# Nanobody mutations against a Dactylosporangium anti-sigma factor antagonist

The target is an anti-sigma factor antagonist from Dactylosporangium.

Target sequence: MTDGIATGTVGGCVVVTPTGALDVATSPELHSLLHQTLDDGETRLVLDLSQVDFIDSTALRVLVSIHKRLREGGGFAVVCPHARIRRIFDLTALDRVLTLTDTVDEALEALSRPQP

Starting nanobody, numbered sequentially along the chain: EVQLLESGGGLVQPGGSLRLSCAASGFTFSDYDMSWVRQAPGKGPEWVSGILAVLGSTYYARSVKGRFTISRDNSKNTLYLQMNSLRAEDTAVYYCARSTLYVNYGDVGVSIDYRGQGTLVTVSS

Predicted complex (target, then binder):
Amino acid sequence: MTDGIATGTVGGCVVVTPTGALDVATSPELHSLLHQTLDDGETRLVLDLSQVDFIDSTALRVLVSIHKRLREGGGFAVVCPHARIRRIFDLTALDRVLTLTDTVDEALEALSRPQP
Amino acid sequence: EVQLLESGGGLVQPGGSLRLSCAASGFTFSDYDMSWVRQAPGKGPEWVSGILAVLGSTYYARSVKGRFTISRDNSKNTLYLQMNSLRAEDTAVYYCARSTLYVNYGDVGVSIDYRGQGTLVTVSS
């Protein structure tokens, strides 16, 4: 288990759960982990931000890179229950690009639907 | 060696317009968020507007929203601020800044690691 980032498989999706801060110092590790997960063949990914207490725009670049990789034939959902963290998505309009949910169960449901 | 050089300031009447430019060098411009910050005489610095590296999303202080437009041209390493409907309270030195948008405990903030020397904007009859 990588310190500060938990991973697991639930309902056919990899669920990745970072803890603490997502900033310029920590985003590279998250970037590597997420892209390696996709390189290993996974196509359904949930990023669970419920344990994150600080986020900056360097983390947003990572999320966009994953979104772009999974647009064709995969699914990406971000769990963000706390209004205090969700604000960065609202301010940047990424809430209109990314699939944001309040719970892991909602994310799993969103990724189980057929894509048009 | 990060360098930010502002230009375009001057004297303008209320209701007028100005366009500020900022030439950036010493870093990969397209990878960074950028902001404009201003400081009126005798006052502390005030964040004015920002533009993200990711998606080019723009955001503004309430005092300037609807009147100012931030933009960037990554091919020219240049940041711009179009200022319309200028008011006396917009009088300030305007600084180009390299920035990072963050959220901490529900509070939205902008971290600034470099800023330029500034360009003076005076709005007066």

All structures and binding changes are computed rather than measured, with each outcome reflecting how a model rates that variant's interface.

Design 1. The mutation p.Val103Thr, in the nanobody's CDR3, is predicted to stabilize the complex. Valine pairs its backbone with target Ile55 and rests against target Arg87 and Ile88. Threonine keeps the pairing, adds a hydrogen bond to the Ile55 backbone and packs against target Ile55, Ile85 and Ile88. A similar shape with an added hydroxyl seems to suit this partly polar site. This design becomes the baseline.

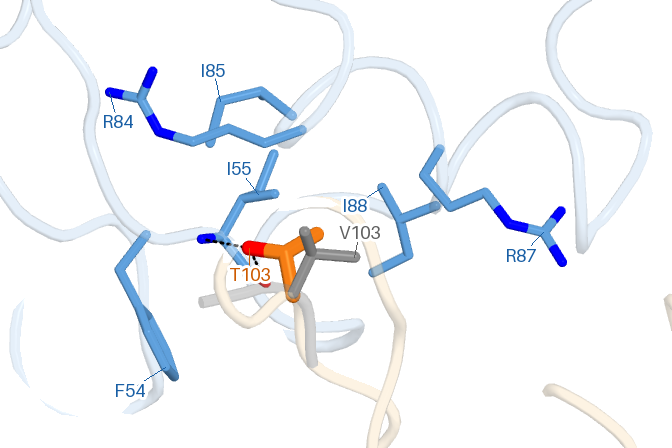
The p.Val103Thr site, with the old side chain gray, the new one orange and target residues, including Ile55, Ile85 and Ile88, blue. Each close-up shows one of several predicted models, with close polar atoms joined by dashes; some don't hold up in repeat predictions, and the text doesn't count them.

Design 2. With p.Asp107Lys in CDR3, the nanobody is predicted to bind more weakly than the baseline. Both side chains only graze target Arg87, but the charge reversal may turn attraction into repulsion. Binder Thr103 also loses its packing and extra hydrogen bond with target Ile55. Aspartate stays.

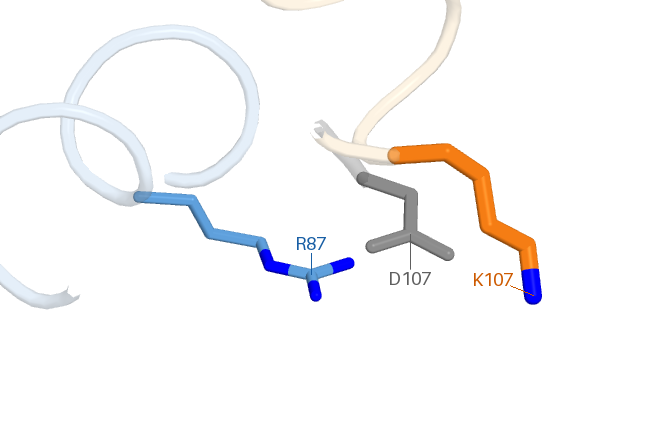
The p.Asp107Lys site beside target Arg87.

Design 3. The CDR3 mutation p.Thr100Ser is predicted to destabilize the complex severely. Threonine lies against target Asp56, whereas the serine variant cannot be placed reliably on the target. The missing methyl group may supply packing or steady the loop, so the baseline keeps threonine.

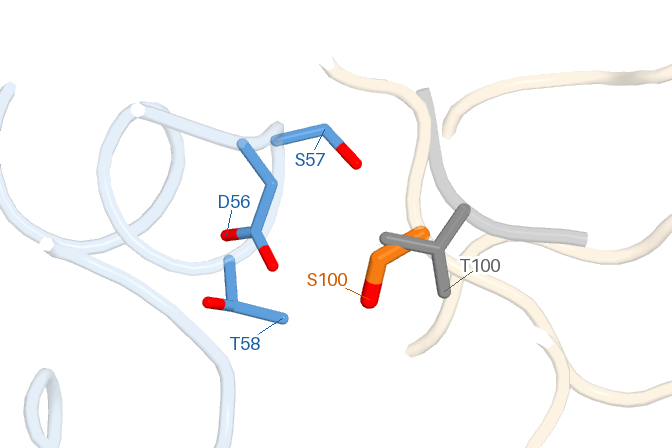
The p.Thr100Ser site with target Asp56, Ser57 and Thr58.

Design 4. In CDR2, p.Tyr59Asn is inferior by the score. The tyrosine packs against target Leu91, which the shorter, polar asparagine hardly reaches, and binder Val54 and Leu55 both lose contact with target Val64. A broad ring probably covers the leucine better. The baseline is unchanged.

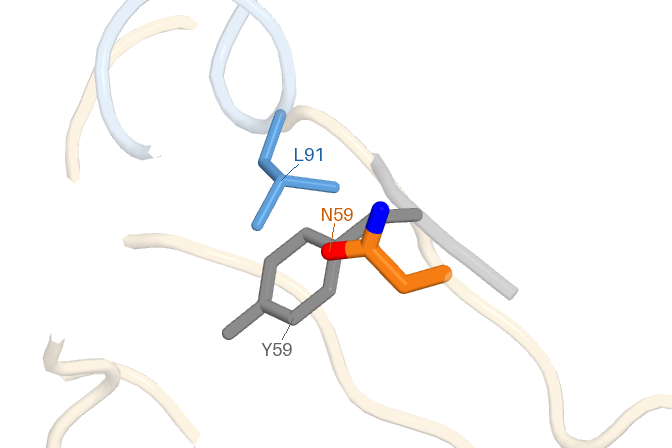
The p.Tyr59Asn site next to target Leu91.

Design 5. A nanobody carrying p.Ser57His in CDR2 is predicted to bind far worse. The binder's serine sits against target Thr92 and hydrogen-bonds to its backbone. Histidine may be too bulky for so close an approach, though the variant yields no dependable arrangement in which to check this. Serine is retained.

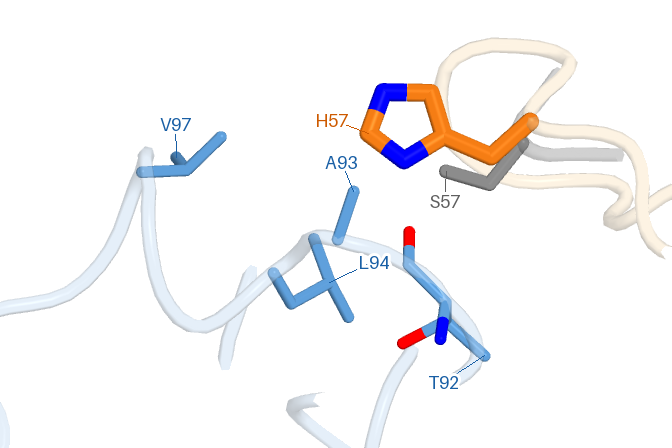
The p.Ser57His site with target Thr92, Ala93, Leu94 and Val97.

Design 6. Back in CDR3, p.Asn104Gly is predicted to make the nanobody bind more tightly. Asparagine has no lasting contact in the baseline, while glycine brushes target Asp53, Phe54, Arg84 and Ile85. Binder Thr103 trades its side-chain contacts with target Ile55 for a hydrogen bond to the Arg84 backbone. Binder Tyr105 gains packing against target Phe54, although binder Val108 leaves target Leu91. Removing the side chain plausibly lets the loop settle differently, and this design becomes the baseline.

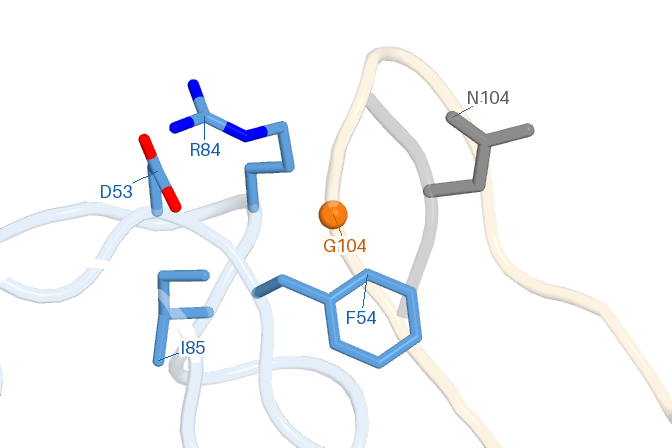
The p.Asn104Gly site among target Asp53, Phe54, Arg84 and Ile85.

Design 7. The mutation p.Ser111Asp, later in CDR3, leaves predicted binding essentially unchanged. Neither residue keeps in touch with the target, so the added charge presumably finds no partner there. The mutation is not carried forward.

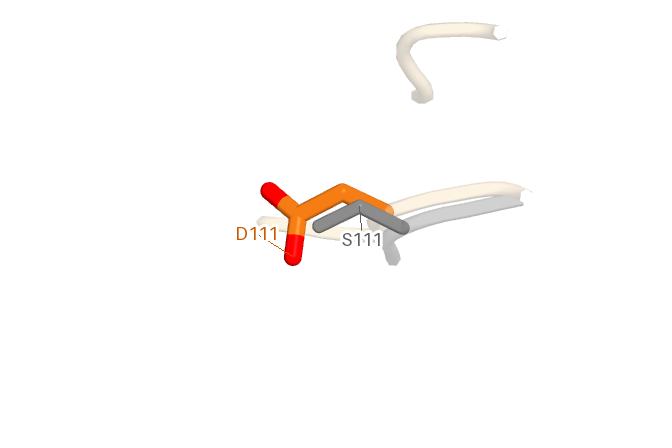
The p.Ser111Asp site, with no target residue near enough to draw.

Design 8. Introducing p.Gly104Arg into CDR3 is predicted to destabilize the complex. Arginine gives up glycine's light contacts and forms no steady ones. Binder Thr103 returns from target Arg84 to Ile55, and binder Tyr105 leaves target Phe54. The pattern resembles the one seen with asparagine, suggesting that a large side chain blocks the arrangement glycine allows. Glycine stays.

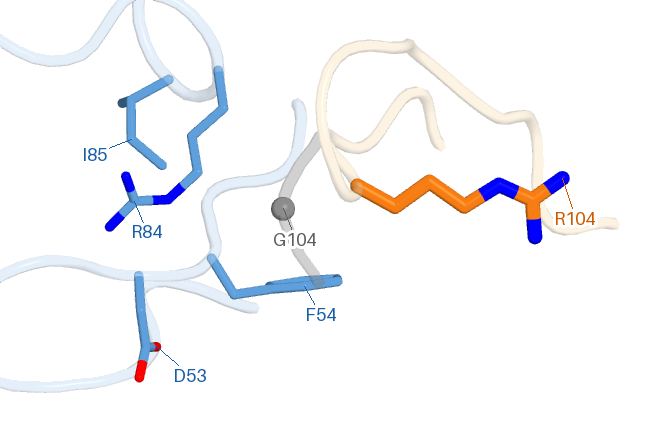
The p.Gly104Arg site with target Asp53, Phe54, Arg84 and Ile85.

Design 9. With p.Tyr105Ser in CDR3, the design is comparable to the baseline by the score. Tyrosine's packing against target Phe54 disappears, and serine only skims target Asp53 and Arg84. That aromatic contact therefore appears dispensable, but the baseline keeps tyrosine.

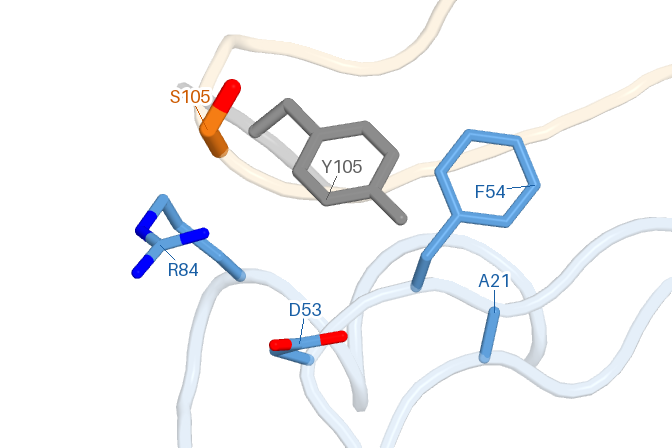
The p.Tyr105Ser site near target Asp53, Phe54 and Arg84.

Design 10. At the same position, p.Tyr105Met is predicted to bind about as well as the baseline. Methionine is larger and more hydrophobic than serine, yet it too swaps packing against target Phe54 for glancing contacts with Asp53 and Arg84. The position seems tolerant of varied chemistry, and the baseline stands.

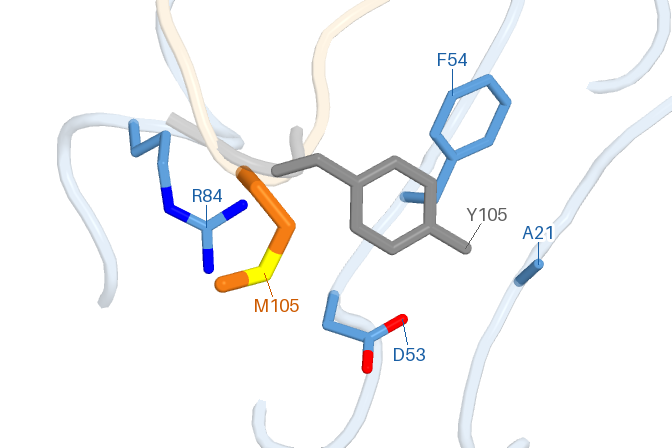
The p.Tyr105Met site near target Asp53, Phe54 and Arg84.

Design 11. The CDR2 mutation p.Tyr59Val gives a nanobody predicted to bind more weakly. Valine loses tyrosine's hold on target Leu91 and finds no other steady partner, while binder Leu55 shifts from target Val64 to Leu94. Taken with the asparagine result, this suggests that reach matters and hydrophobicity alone is insufficient. Tyrosine remains.

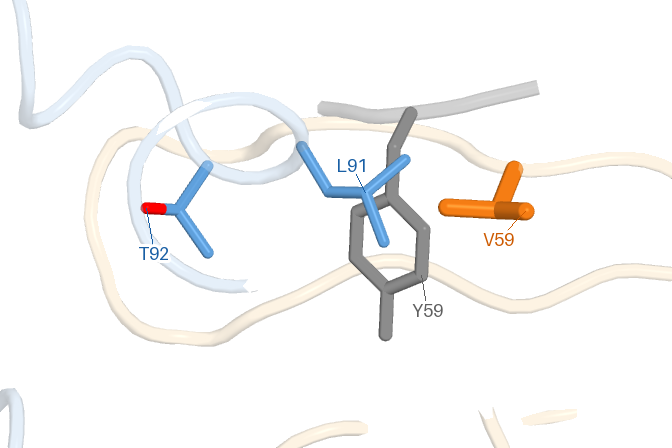
The p.Tyr59Val site with target Leu91 and Thr92.

Design 12. In CDR3, p.Gly104Ser is inferior to the baseline by the score. Serine packs against target Phe54, which glycine only brushes, but binder Tyr105 loses that contact and binder Thr103 loses target Ile85. Even a small side chain seems to disturb the loop, perhaps because it needs glycine's backbone freedom. Glycine is kept.

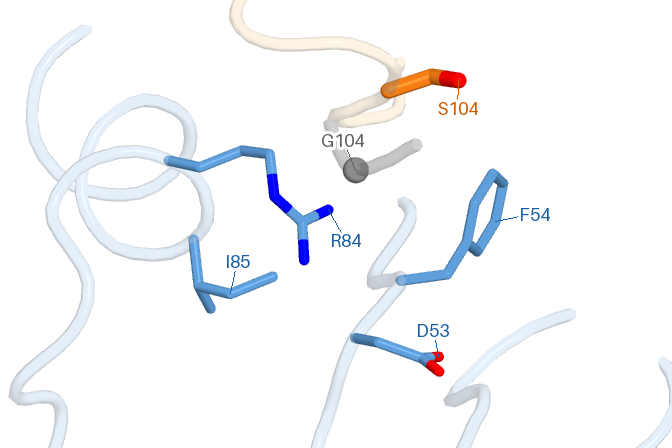
The p.Gly104Ser site among target Asp53, Phe54, Arg84 and Ile85.

Design 13. Placing p.Thr103Leu in CDR3 is predicted to destabilize the complex greatly. Leucine preserves the backbone pairing with target Ile55 and packs against target Arg84, Ile85 and Ile88, but cannot make threonine's hydrogen bond to the Arg84 backbone. Binder Val108 also parts from target Arg87. The site apparently prefers a compact side chain with a hydroxyl, and threonine stays.

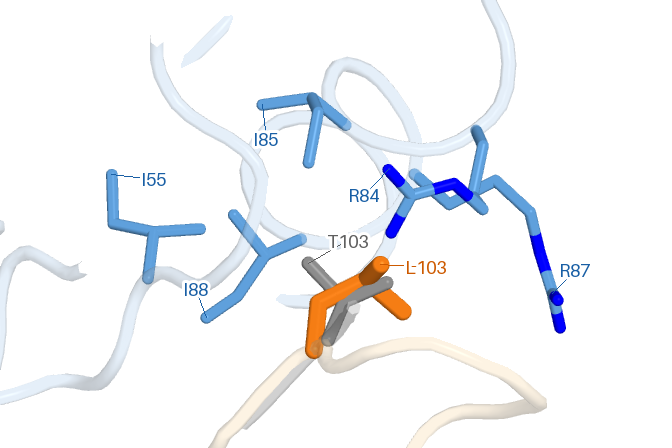
The p.Thr103Leu site with target Ile55, Arg84, Ile85, Arg87 and Ile88.

Design 14. The CDR3 variant p.Leu101Asn is predicted to bind far more weakly. Leucine covers target Ile88 and Leu91 while its backbone hydrogen-bonds to target Ser57. The asparagine variant has no trustworthy bound structure, but a polar amide is probably a poor match for that hydrophobic patch. The baseline keeps leucine.

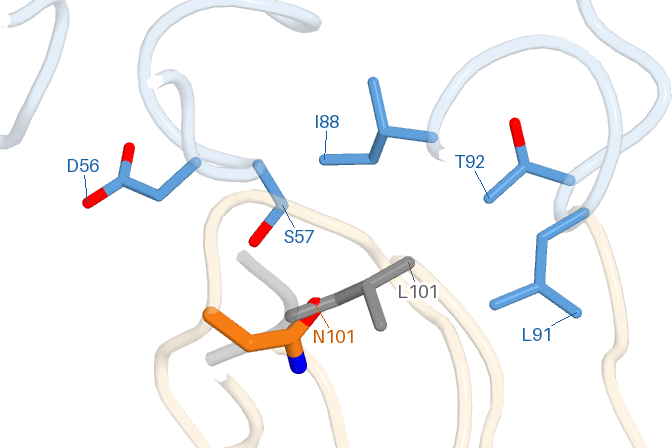
The p.Leu101Asn variant laid onto the baseline's pose, with target Ser57, Ile88 and Leu91.

Design 15. Near the end of CDR3, p.Ile112Ala is superior by the score. Neither side chain makes steady contact with the target, so direct contacts do not explain the result. Elsewhere, binder Val108 regains target Leu91 and binder Tyr105 leaves target Phe54, which may reflect a change in how the loop sits. This design becomes the baseline.

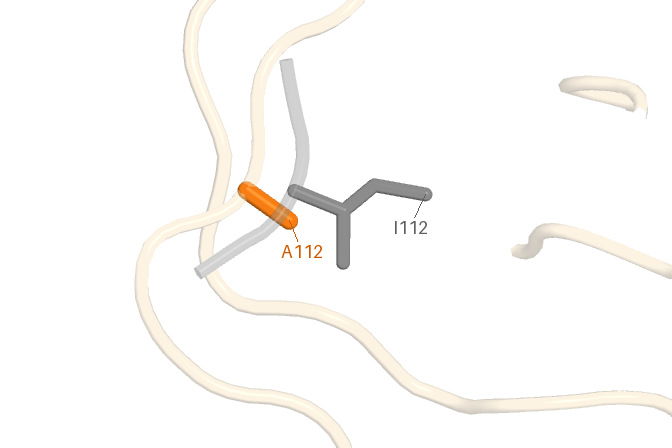
The p.Ile112Ala site, with no target residue close enough to show.

Design 16. With p.Leu55Phe in CDR2, the nanobody is predicted to bind worse. Leucine rests against target Val64 and Val97, and phenylalanine keeps both while adding target Lys68 and Leu94. The contacts alone do not account for the decline, though the rigid ring may fit less comfortably. Leucine is retained.

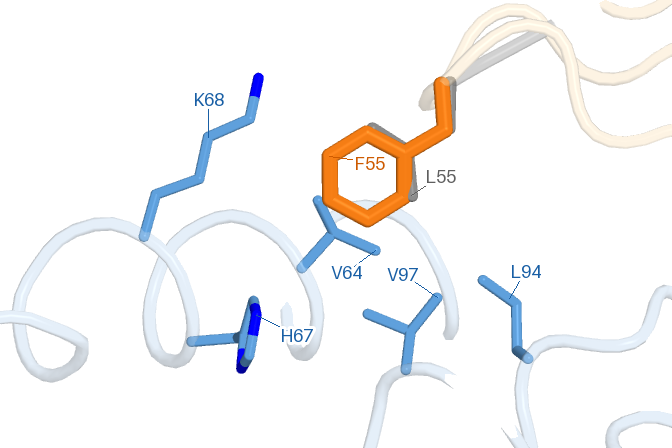
The p.Leu55Phe site with target Val64, Lys68, Leu94 and Val97.

The best overall is design 15, which combines p.Val103Thr, p.Asn104Gly and p.Ile112Ala. It is predicted to bind far better than the starting nanobody, and its interface is modelled with confidence.

Final sequence: EVQLLESGGGLVQPGGSLRLSCAASGFTFSDYDMSWVRQAPGKGPEWVSGILAVLGSTYYARSVKGRFTISRDNSKNTLYLQMNSLRAEDTAVYYCARSTLYTGYGDVGVSADYRGQGTLVTVSS

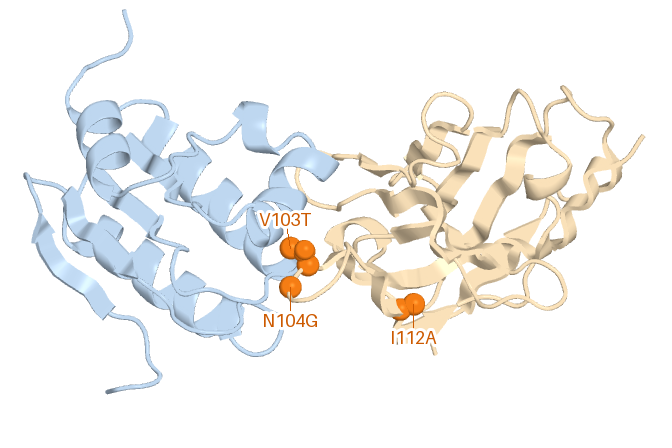
The whole final complex, with the target pale blue, the binder pale orange and side chains that differ from the start as orange spheres.

Against this target, the predictions favor a CDR3 that hydrogen-bonds to the backbone of target Ile55 and Ser57 while covering the helical face formed by Ile85, Ile88 and Leu91. On the binder, this calls for a branched threonine at 100, a hydrophobic leucine at 101 and a compact, hydroxyl-bearing threonine at 103. Glycine is preferred at 104, where its backbone bonds to target Arg84 in the final model, and alanine at 112 seems to help indirectly. Binder Tyr105 ends up hydrogen-bonded to target Asp53, although positions 105 and 111 both tolerate the substitutions tried.

In CDR2, the predictions favor leucine at 55 against target Val64 and Val97, a small hydrogen-bonding serine at 57 beside target Thr92, and a tyrosine at 59 long enough to reach target Leu91. They argue against extra bulk at binder positions 55, 57, 103 and 104, smaller side chains at 59 and 100, a polar residue at 101, and a positive charge at 107 near target Arg87.